# DUF4145 domain-containing protein: a minibinder interface, edit by edit

The target is a DUF4145 domain-containing protein from Streptomyces.

Target sequence: MSRTPELPWPVPDERFRHWASQFADMHDLVRDLVIPSGLPRAAESVLTTARELIRMSYYRYEFMMIGAATSVIAIETALTDRYGKGTLAGHLGKARADGLLTEEQYDLLDSCGRPIRNSYAHGDLTHAVLTPPLAIGMVRTSITILAELHASPRPGTTASSE

Starting minibinder: MKKKKIKRALKEQKFAFRLFFQDNGSSSSSSSGNGFGFTDDDDFIDAYTEDILDQLDVDDDDDFKEFRKVIKKEIKKR

Backbone model:
């Protein structure tokens, strides 16, 4: 006989009623969030976690916001690895100046991504209001940007093979 | 005040809308296999507006109409 306390079965979060009528619908919503091969293991793990948070938000709507914020954190980690210590705002500016971000990608991350990440990191969920379409879009954009960042040669390599 | 929250929410939505509709590629998203299953843009706009205003704890009909009008305008820009 189990001594584990009986926990309630998960139930659909009513806030998802307009977006999905059954859990299987969430698989369709995240199916196109494809994480490419060749990313560092840590980055792949963080993006996979973000995608799973979106999928599981069927049962807890707040997971959608955490998933979007997590995908921005993956970008922040990659930029810190590339540029060293600094703020996300500063690193986004450097990435844009280096041609690693389009103007639209920079604007999205600086105007929406960074505030979402900051609000969630401080526990202030009232500053960032996401819907499933927007959270999925943020994760999709983060996957694209992270893949592009990791495909780009790092500055400072001084090879003498000329 | 809730009006300030609504303004901020609209600003954040504006950027993400461009990415969401860019990826779909079709002008008739209500009939496509985009995963959300809406048959009419107005139904999507209503669901979107209700979701955000519910998150903001806003139940004023005038605020709903104002928000919906802005969201519909952003979607129609395509």
């Amino acid at each position: 006989m189990s001594r584990t306390p009986e926990l309630p079965w998960p139930v659909p979060d009513e806030r998802f009623r307009h977006w999905a009528s059954q859990f299987a619908d969430m698989h369709d919503l995240v199916r196109d969030l494809v994480i490419p091969s060749g990313l560092p293991r840590a980055a792949e793990s963080v993006l996979t976690t973000a995608r799973e948070l979106i999928r599981m938000s069927y049962y807890r709507y707040e997971f959608m916001m955490i998933g979007a914020a997590t995908s921005v954190i993956a970008i922040e980690t990659a930029l810190t690895d590339r540029y060293g210590k600094g703020t996300l705002a500063g690193h986004l500016g450097k990435a844009r100046a280096d041609g690693l971000l389009t103007e639209e990608q920079y604007d999205l991350l600086d105007s929406c991504g960074r505030p979402i990440r900051n609000s969630y990191a401080h526990g202030d969920l009232t500053h960032a209001v996401l819907t499933p379409p927007l959270a999925i879009g943020m994760v999709r954009t983060s996957i694209t940007i992270l893949a592009e960042l990791h495909a780009s040669p790092r500055p400072g390599t001084t090879a003498s093979s000329e | 005040m809730k009006k300030k929250k609504i303004k901020r929410a609209l600003k954040e939505q504006k950027f993400a809308f461009r990415l969401f509709f860019q990826d779909n590629g079709s002008s008739s998203s209500s009939s496509s296999g985009n995963g959300f299953g809406f048959t009419d843009d107005d139904d999507f706009i209503d669901a979107y507006t209700e979701d955000i205003l519910d998150q903001l704890d806003v139940d004023d009909d005038d605020d709903f109409k104002e928000f919906r009008k802005v969201i519909k305008k952003e979607i129609k820009k395509r």

Nothing here was measured in a lab: the structures are computed models, and each edit's effect was called from how a structure prediction model rated the interface.

## Helix 2 against H18 and W19, and the end of helix 1

The first mutant carried E50V. E50 sits on the binder's helix 2, where it hydrogen-bonded to the target's H18 and lay against it. The edit was predicted to be neutral, so the starting design stayed the parent sequence. V50 still touched H18, but the hydrogen bond was gone, and nearby Y48 lost its hydrogen bond to T131 and its contact with P133. The remaining contacts may have been enough to cover those losses.

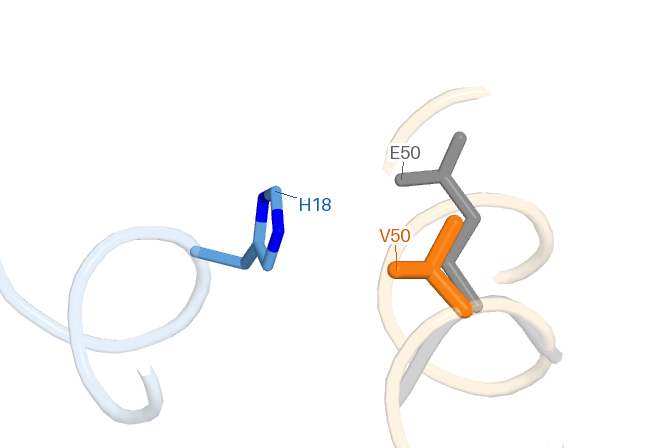
Close-up of E50V, with the old side chain in gray, the new one in orange and the target's H18 in blue. These views use one predicted model apiece and draw its polar contacts as dashes; some don't hold up in repeat predictions, and the text doesn't count them.

The next mutant joined F17M + D23W. F17, on helix 1, only grazed the target's L134. D23, in the loop just after that helix, formed a salt bridge with R140. Together the edits made no real difference to predicted binding, and the parent sequence was kept. M17 had no lasting contact, while W23 reached E104, L108, G137 and T141. A broad aromatic surface probably made up for the lost charge pair, though the two edits were not separated.

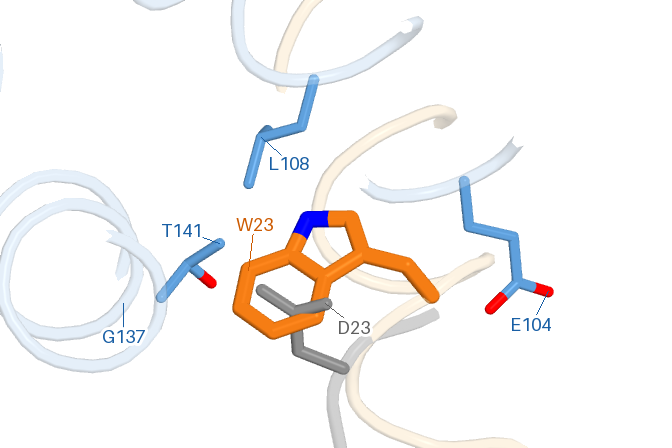
Close-up of D23W, with the old binder laid onto the new pose and the target's E104, L108, G137 and T141 drawn.

Y48D came next. Y48 is a helix 2 residue that touched W19, T131, P133 and L134 on the target and hydrogen-bonded to T131. This mutant was a far poorer predicted binder, and the edit was dropped. The model could not place D48 reliably, so there are no new contacts to read. A likely reason is that a small, charged side chain is a bad exchange for an aromatic ring beside W19, P133 and L134.

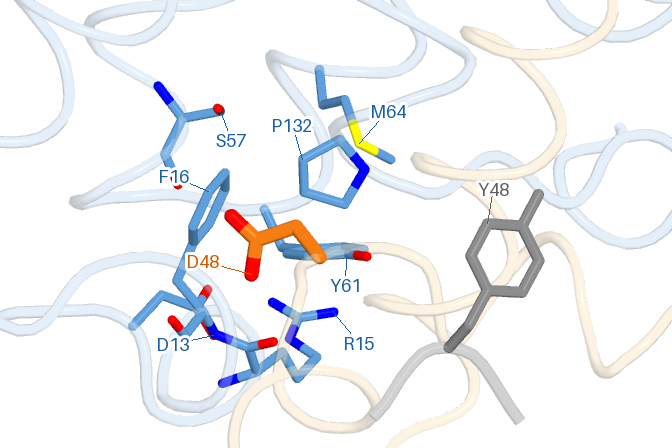
Close-up of Y48D, laid onto the earlier design's pose, with the target's D13, R15, F16, S57, Y61, M64 and P132 drawn.

## The middle of helix 1, its start, and D51

F15I + E50D changed both helices. On helix 1, F15 lay against the target's D107, S111 and C112; on helix 2, E50 held H18 as before. The pair was predicted to be neutral and was not carried forward. I15 kept only S111, and D50 still touched H18 but without the hydrogen bond. Both new side chains are smaller versions of the same general type, hydrophobic or acidic, which may be why so little changed.

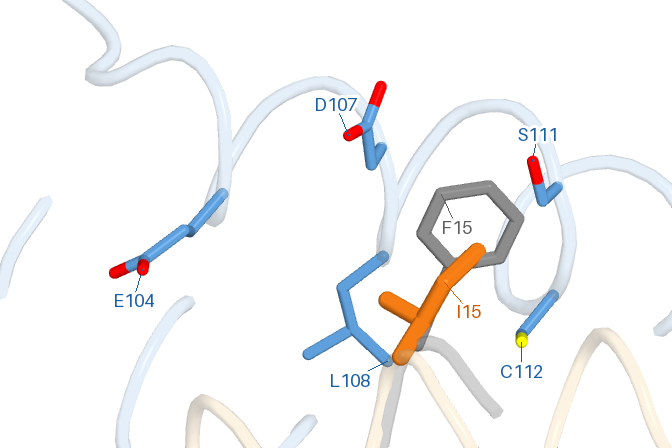
Close-up of F15I, with the target's E104, D107, L108, S111 and C112 drawn.

K5S replaced a lysine near the start of helix 1 that had no steady contact with the target. The predicted effect was negligible, and the parent sequence stood. S5 made no steady contact either, so there was little at this position for the edit to disturb.

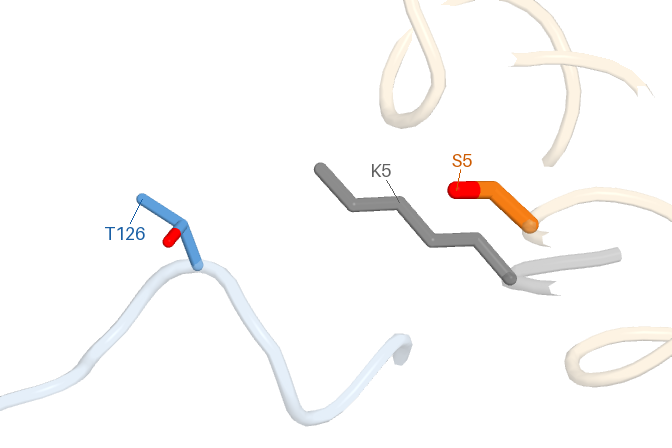
Close-up of K5S, with the target's T126 drawn.

D51P hit a busier spot. D51, on helix 2, hydrogen-bonded to the target's W19 and Y61 and also rested against W19 and T131. The edit was predicted to be deleterious and was rejected. P51 had no reliable placement in the model. Proline tends to disrupt helices and cannot replace aspartate's polar side chain, and either fault could account for the drop.

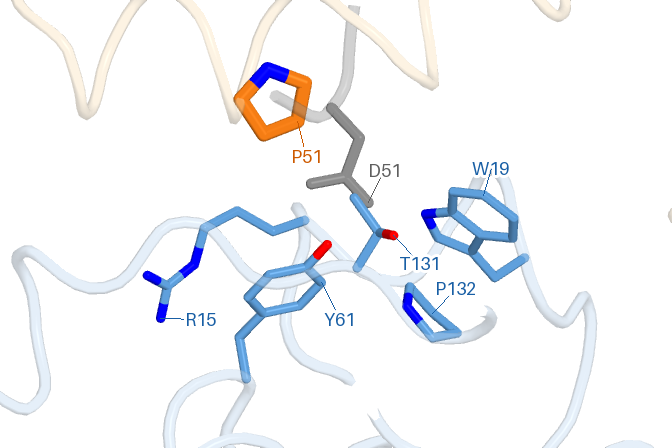
Close-up of D51P, with the target's R15, W19, Y61, T131 and P132 drawn.

## The far end of helix 2, near R15 and R17

D54E lengthened an acidic side chain one turn further along helix 2. D54 had no steady contact with the target. This mutant was a better predicted binder, and E54 became part of the parent sequence. E54 formed a salt bridge with the target's R17, and the binder's R8 came to rest against H127. The likely reason is reach: glutamate has the same charge as aspartate on a longer side chain.

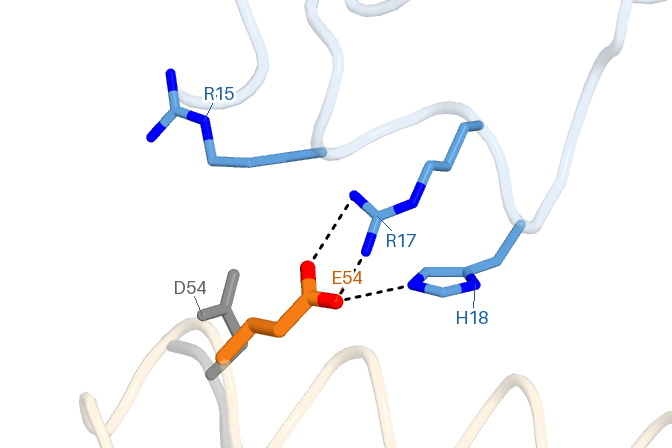
Close-up of D54E, with the target's R15, R17 and H18 drawn.

D57E made the same kind of exchange in the loop after helix 2, at a residue with no steady target contact. Here the predicted effect was neutral, and D57 stayed. E57 found no partner, so the extra length had nothing to act on. R8 no longer lay against H127, apparently at no cost.

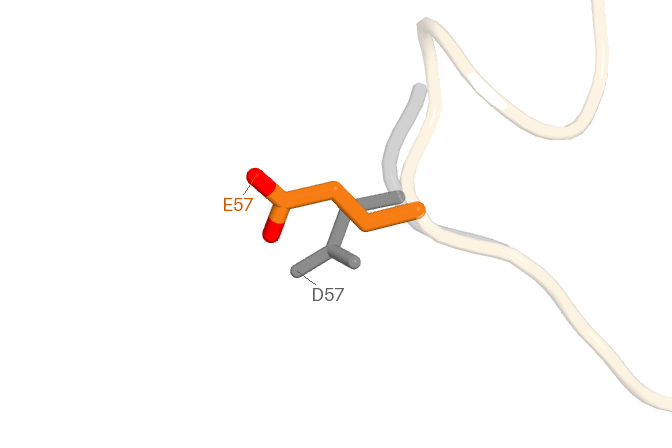
Close-up of D57E, where no target residue is close enough to be drawn.

## The loop aromatics and Y48, around W19 and T131

F38M tested the loop between the helices, where F38 lay against the target's W19. It was predicted to be about as good as the parent sequence, which was retained. M38 still covered W19, and R8 again drifted off H127. Methionine is also large and hydrophobic, which probably explains why the swap was tolerated.

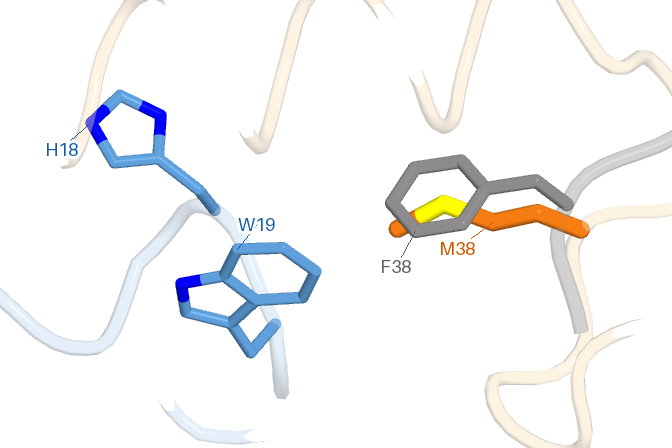
Close-up of F38M, with the target's H18 and W19 drawn.

R8Y + F36Y paired a helix 1 edit with a loop edit. R8 hydrogen-bonded to H127, through both its side chain and its backbone, and rested against it. F36 touched W19, L29, P132, P133 and I136. The pair made a poorer predicted binder and was discarded. Y8 lost H127 altogether, while Y36 kept L29, P133 and I136 but not W19 or P132. Either loss might be to blame, and this mutant cannot say which.

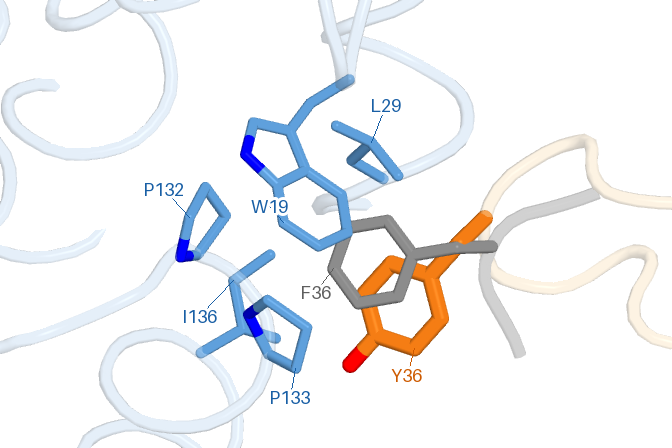
Close-up of F36Y, with the target's W19, L29, P132, P133 and I136 drawn.

Y48Q returned to the tyrosine that touched W19, T131, P133 and L134 and hydrogen-bonded to T131. This edit was predicted to be neutral, and Y48 was kept. Q48 lost P133 and L134 but held W19, T131 and the hydrogen bond. An uncharged polar side chain seems able to do enough of tyrosine's work here, which aspartate was not.

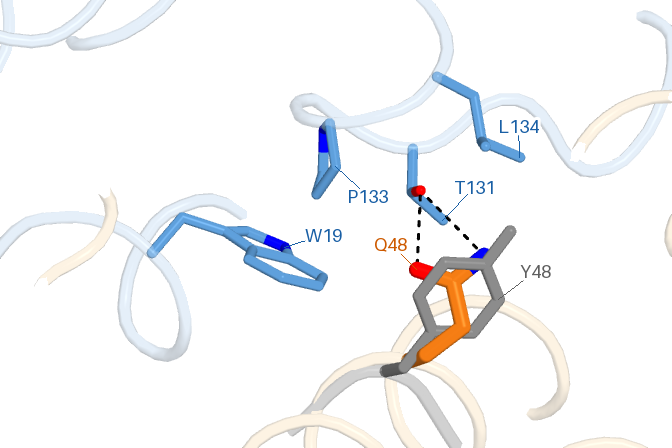
Close-up of Y48Q, with the target's W19, T131, P133 and L134 drawn.

Y48F kept the ring at that same position and removed only the hydroxyl. The predicted effect was negative, and the edit was not adopted. F48 still touched W19, T131 and P133, but lost L134 and the hydrogen bond to T131, although the binder's Q13 gained one to T131. The missing hydroxyl may matter, but that can't be the whole story: E50V cost Y48 the same hydrogen bond without a predicted penalty.

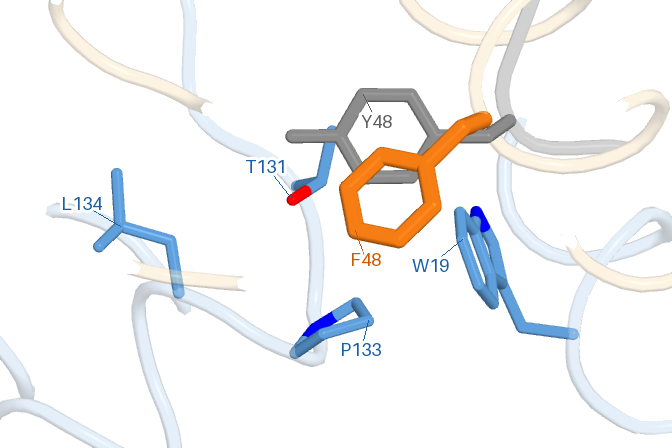
Close-up of Y48F, with the target's W19, T131, P133 and L134 drawn.

## The loop after helix 1, and helix 1 against C112 to V129

N24D added a negative charge in the loop after helix 1, where N24 came only marginally near the target's R140. It was predicted to be neutral, and the parent sequence went on unchanged. D24 made no steady contact, so opposite charge alone was apparently not enough to engage R140 from here.

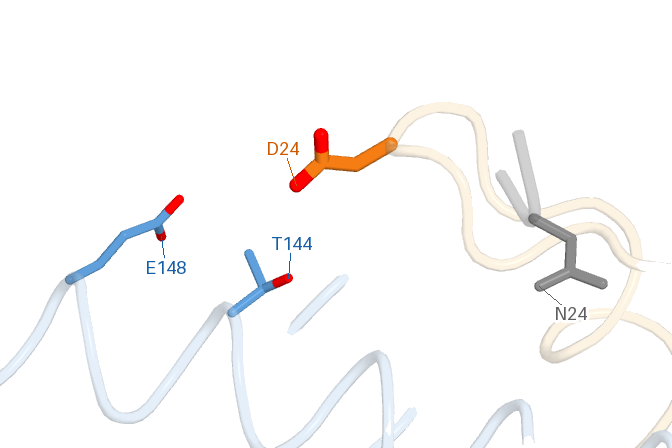
Close-up of N24D, with the old binder laid onto the new pose and the target's T144 and E148 drawn.

E12W + F36Y brought back the loop edit with a different partner. E12, on helix 1, only brushed H127 and V129; F36 had the same five contacts as before. The combined predicted effect was positive, and both edits joined the parent sequence. W12 settled against C112, P115, I116 and A128, and its side chain hydrogen-bonded to the backbone of V129. Y36 kept every contact but P132, and the binder's Q22 gained L108. The large new hydrophobic contact at W12 is a plausible source of the gain, but the edits were never tested apart.

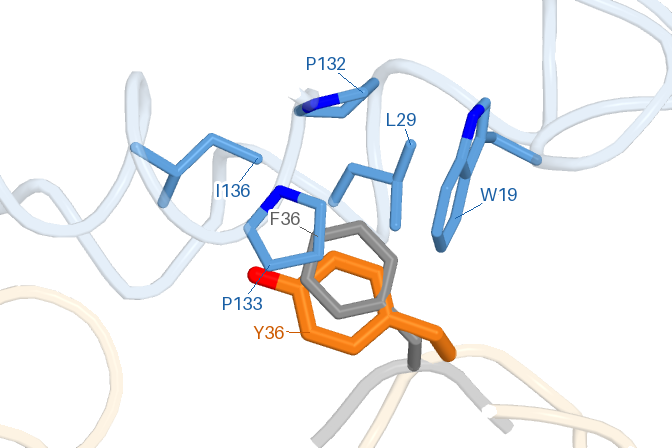
Close-up of F36Y, with the target's W19, L29, P132, P133 and I136 drawn.

F38D + E54R put an acid in the loop, where F38 covered W19, and a base on helix 2, where E54 paired with R17. This was a poorer predicted binder, and neither edit was kept. D38 lost W19, while R54 gave up the salt bridge and sat close to R15, a like charge. Both changes look unfavorable on chemical grounds, but their shares can't be divided. Elsewhere, Q22 lost a hydrogen bond to E104.

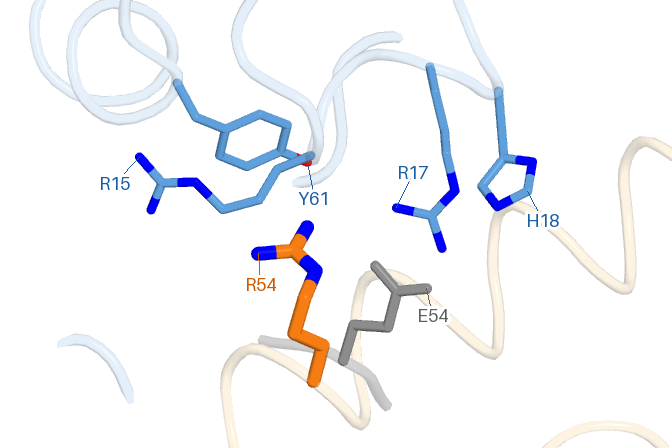
Close-up of E54R, with the target's R15, R17, H18 and Y61 drawn.

F15I was then made alone, in the parent sequence that now held W12, Y36 and E54. In that setting F15 had only a marginal contact with C112. The edit was predicted to be beneficial and was carried forward. I15 rested against S111. The smaller side chain may simply fit better here, though one contact is thin evidence, and the same edit alongside E50D had earlier made no difference.

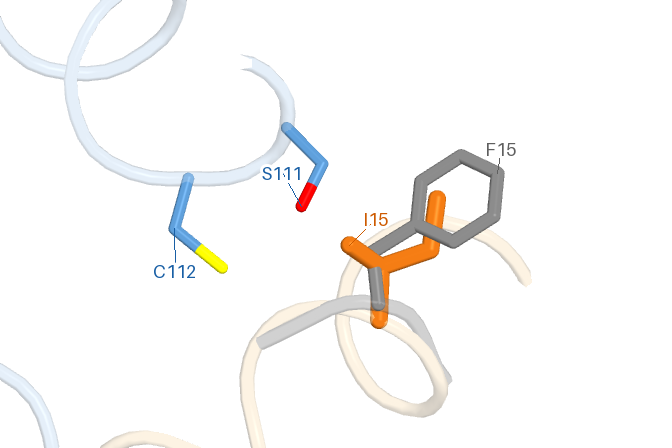
Close-up of F15I, with the target's S111 and C112 drawn.

## Y48 once more, and the serine loop

Y48I was tried in this updated parent sequence, where Y48 touched W19, T131 and L134 but no longer hydrogen-bonded to T131. The prediction was neutral, and Y48 remained. I48 kept only W19, while the binder's A47 picked up contact with W19 as well. With no hydrogen bond left to lose, an uncharged hydrophobic side chain may have been an adequate stand-in.

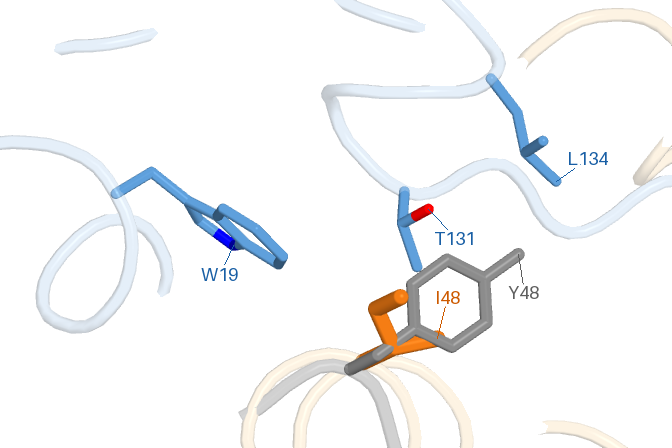
Close-up of Y48I, with the target's W19, T131 and L134 drawn.

S32K changed the serine-rich stretch of the loop, at a residue with no steady contact with the target. It was predicted to be neutral and was left out. K32 found no contact either, so the added charge had no visible partner.

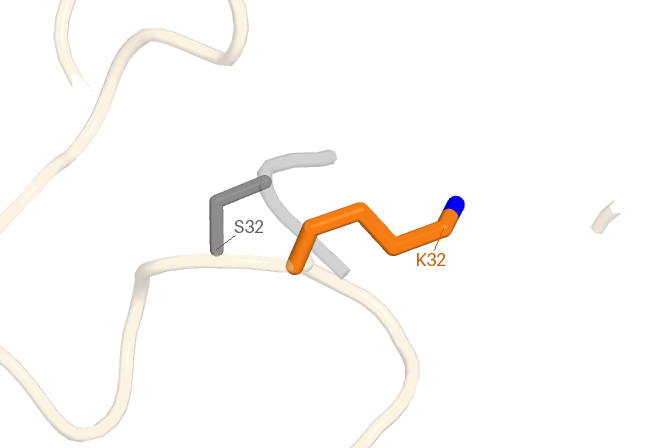
Close-up of S32K, where no target residue is close enough to be drawn.

The overall best was therefore the sequence carrying D54E, E12W, F36Y and F15I, a far better predicted binder than the starting design.

Final sequence: MKKKKIKRALKWQKIAFRLFFQDNGSSSSSSSGNGYGFTDDDDFIDAYTEDILEQLDVDDDDDFKEFRKVIKKEIKKR

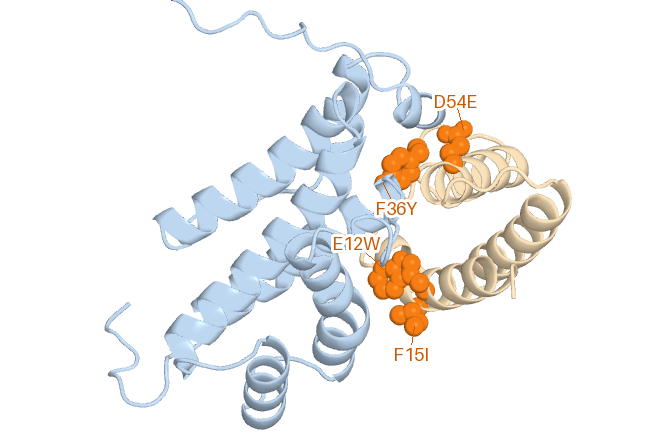
The whole final complex, with the target in pale blue, the binder in pale orange and the side chains that differ from the start as orange spheres.

## What this target wants from a binder

The predictions favor a binder that covers W19 and its neighbors with uncharged, mostly hydrophobic side chains. F36 or Y36, F38 and F44 do this in the final model or its parents. Methionine was tolerated at 38; aspartate there appeared only in a poorer pair. Position 48 accepted tyrosine, glutamine and, in the later sequence, isoleucine. Aspartate was strongly disfavored, and phenylalanine was worse for reasons the contacts only partly explain.

On helix 1, a large aromatic at 12 is favored for the patch formed by C112, P115, I116 and A128, with the caution that W12 arrived together with Y36. Isoleucine at 15 is favored in that context.

Polar side chains matter where they have a partner. D51 should keep its hydrogen bonds to W19 and Y61, and proline should be avoided there. Position 54 favors an acid long enough to reach R17; arginine there is best avoided, though it was tested only alongside F38D. Position 50 is more forgiving, since valine was neutral and so was aspartate beside F15I. R8's contact with H127 came and went without clear consequence, although R8Y + F36Y did worse.

Positions 5, 32 and 57 had no steady target contact, and the edits tried there did nothing noticeable. Predicted gains came where a new side chain found something on the target to touch.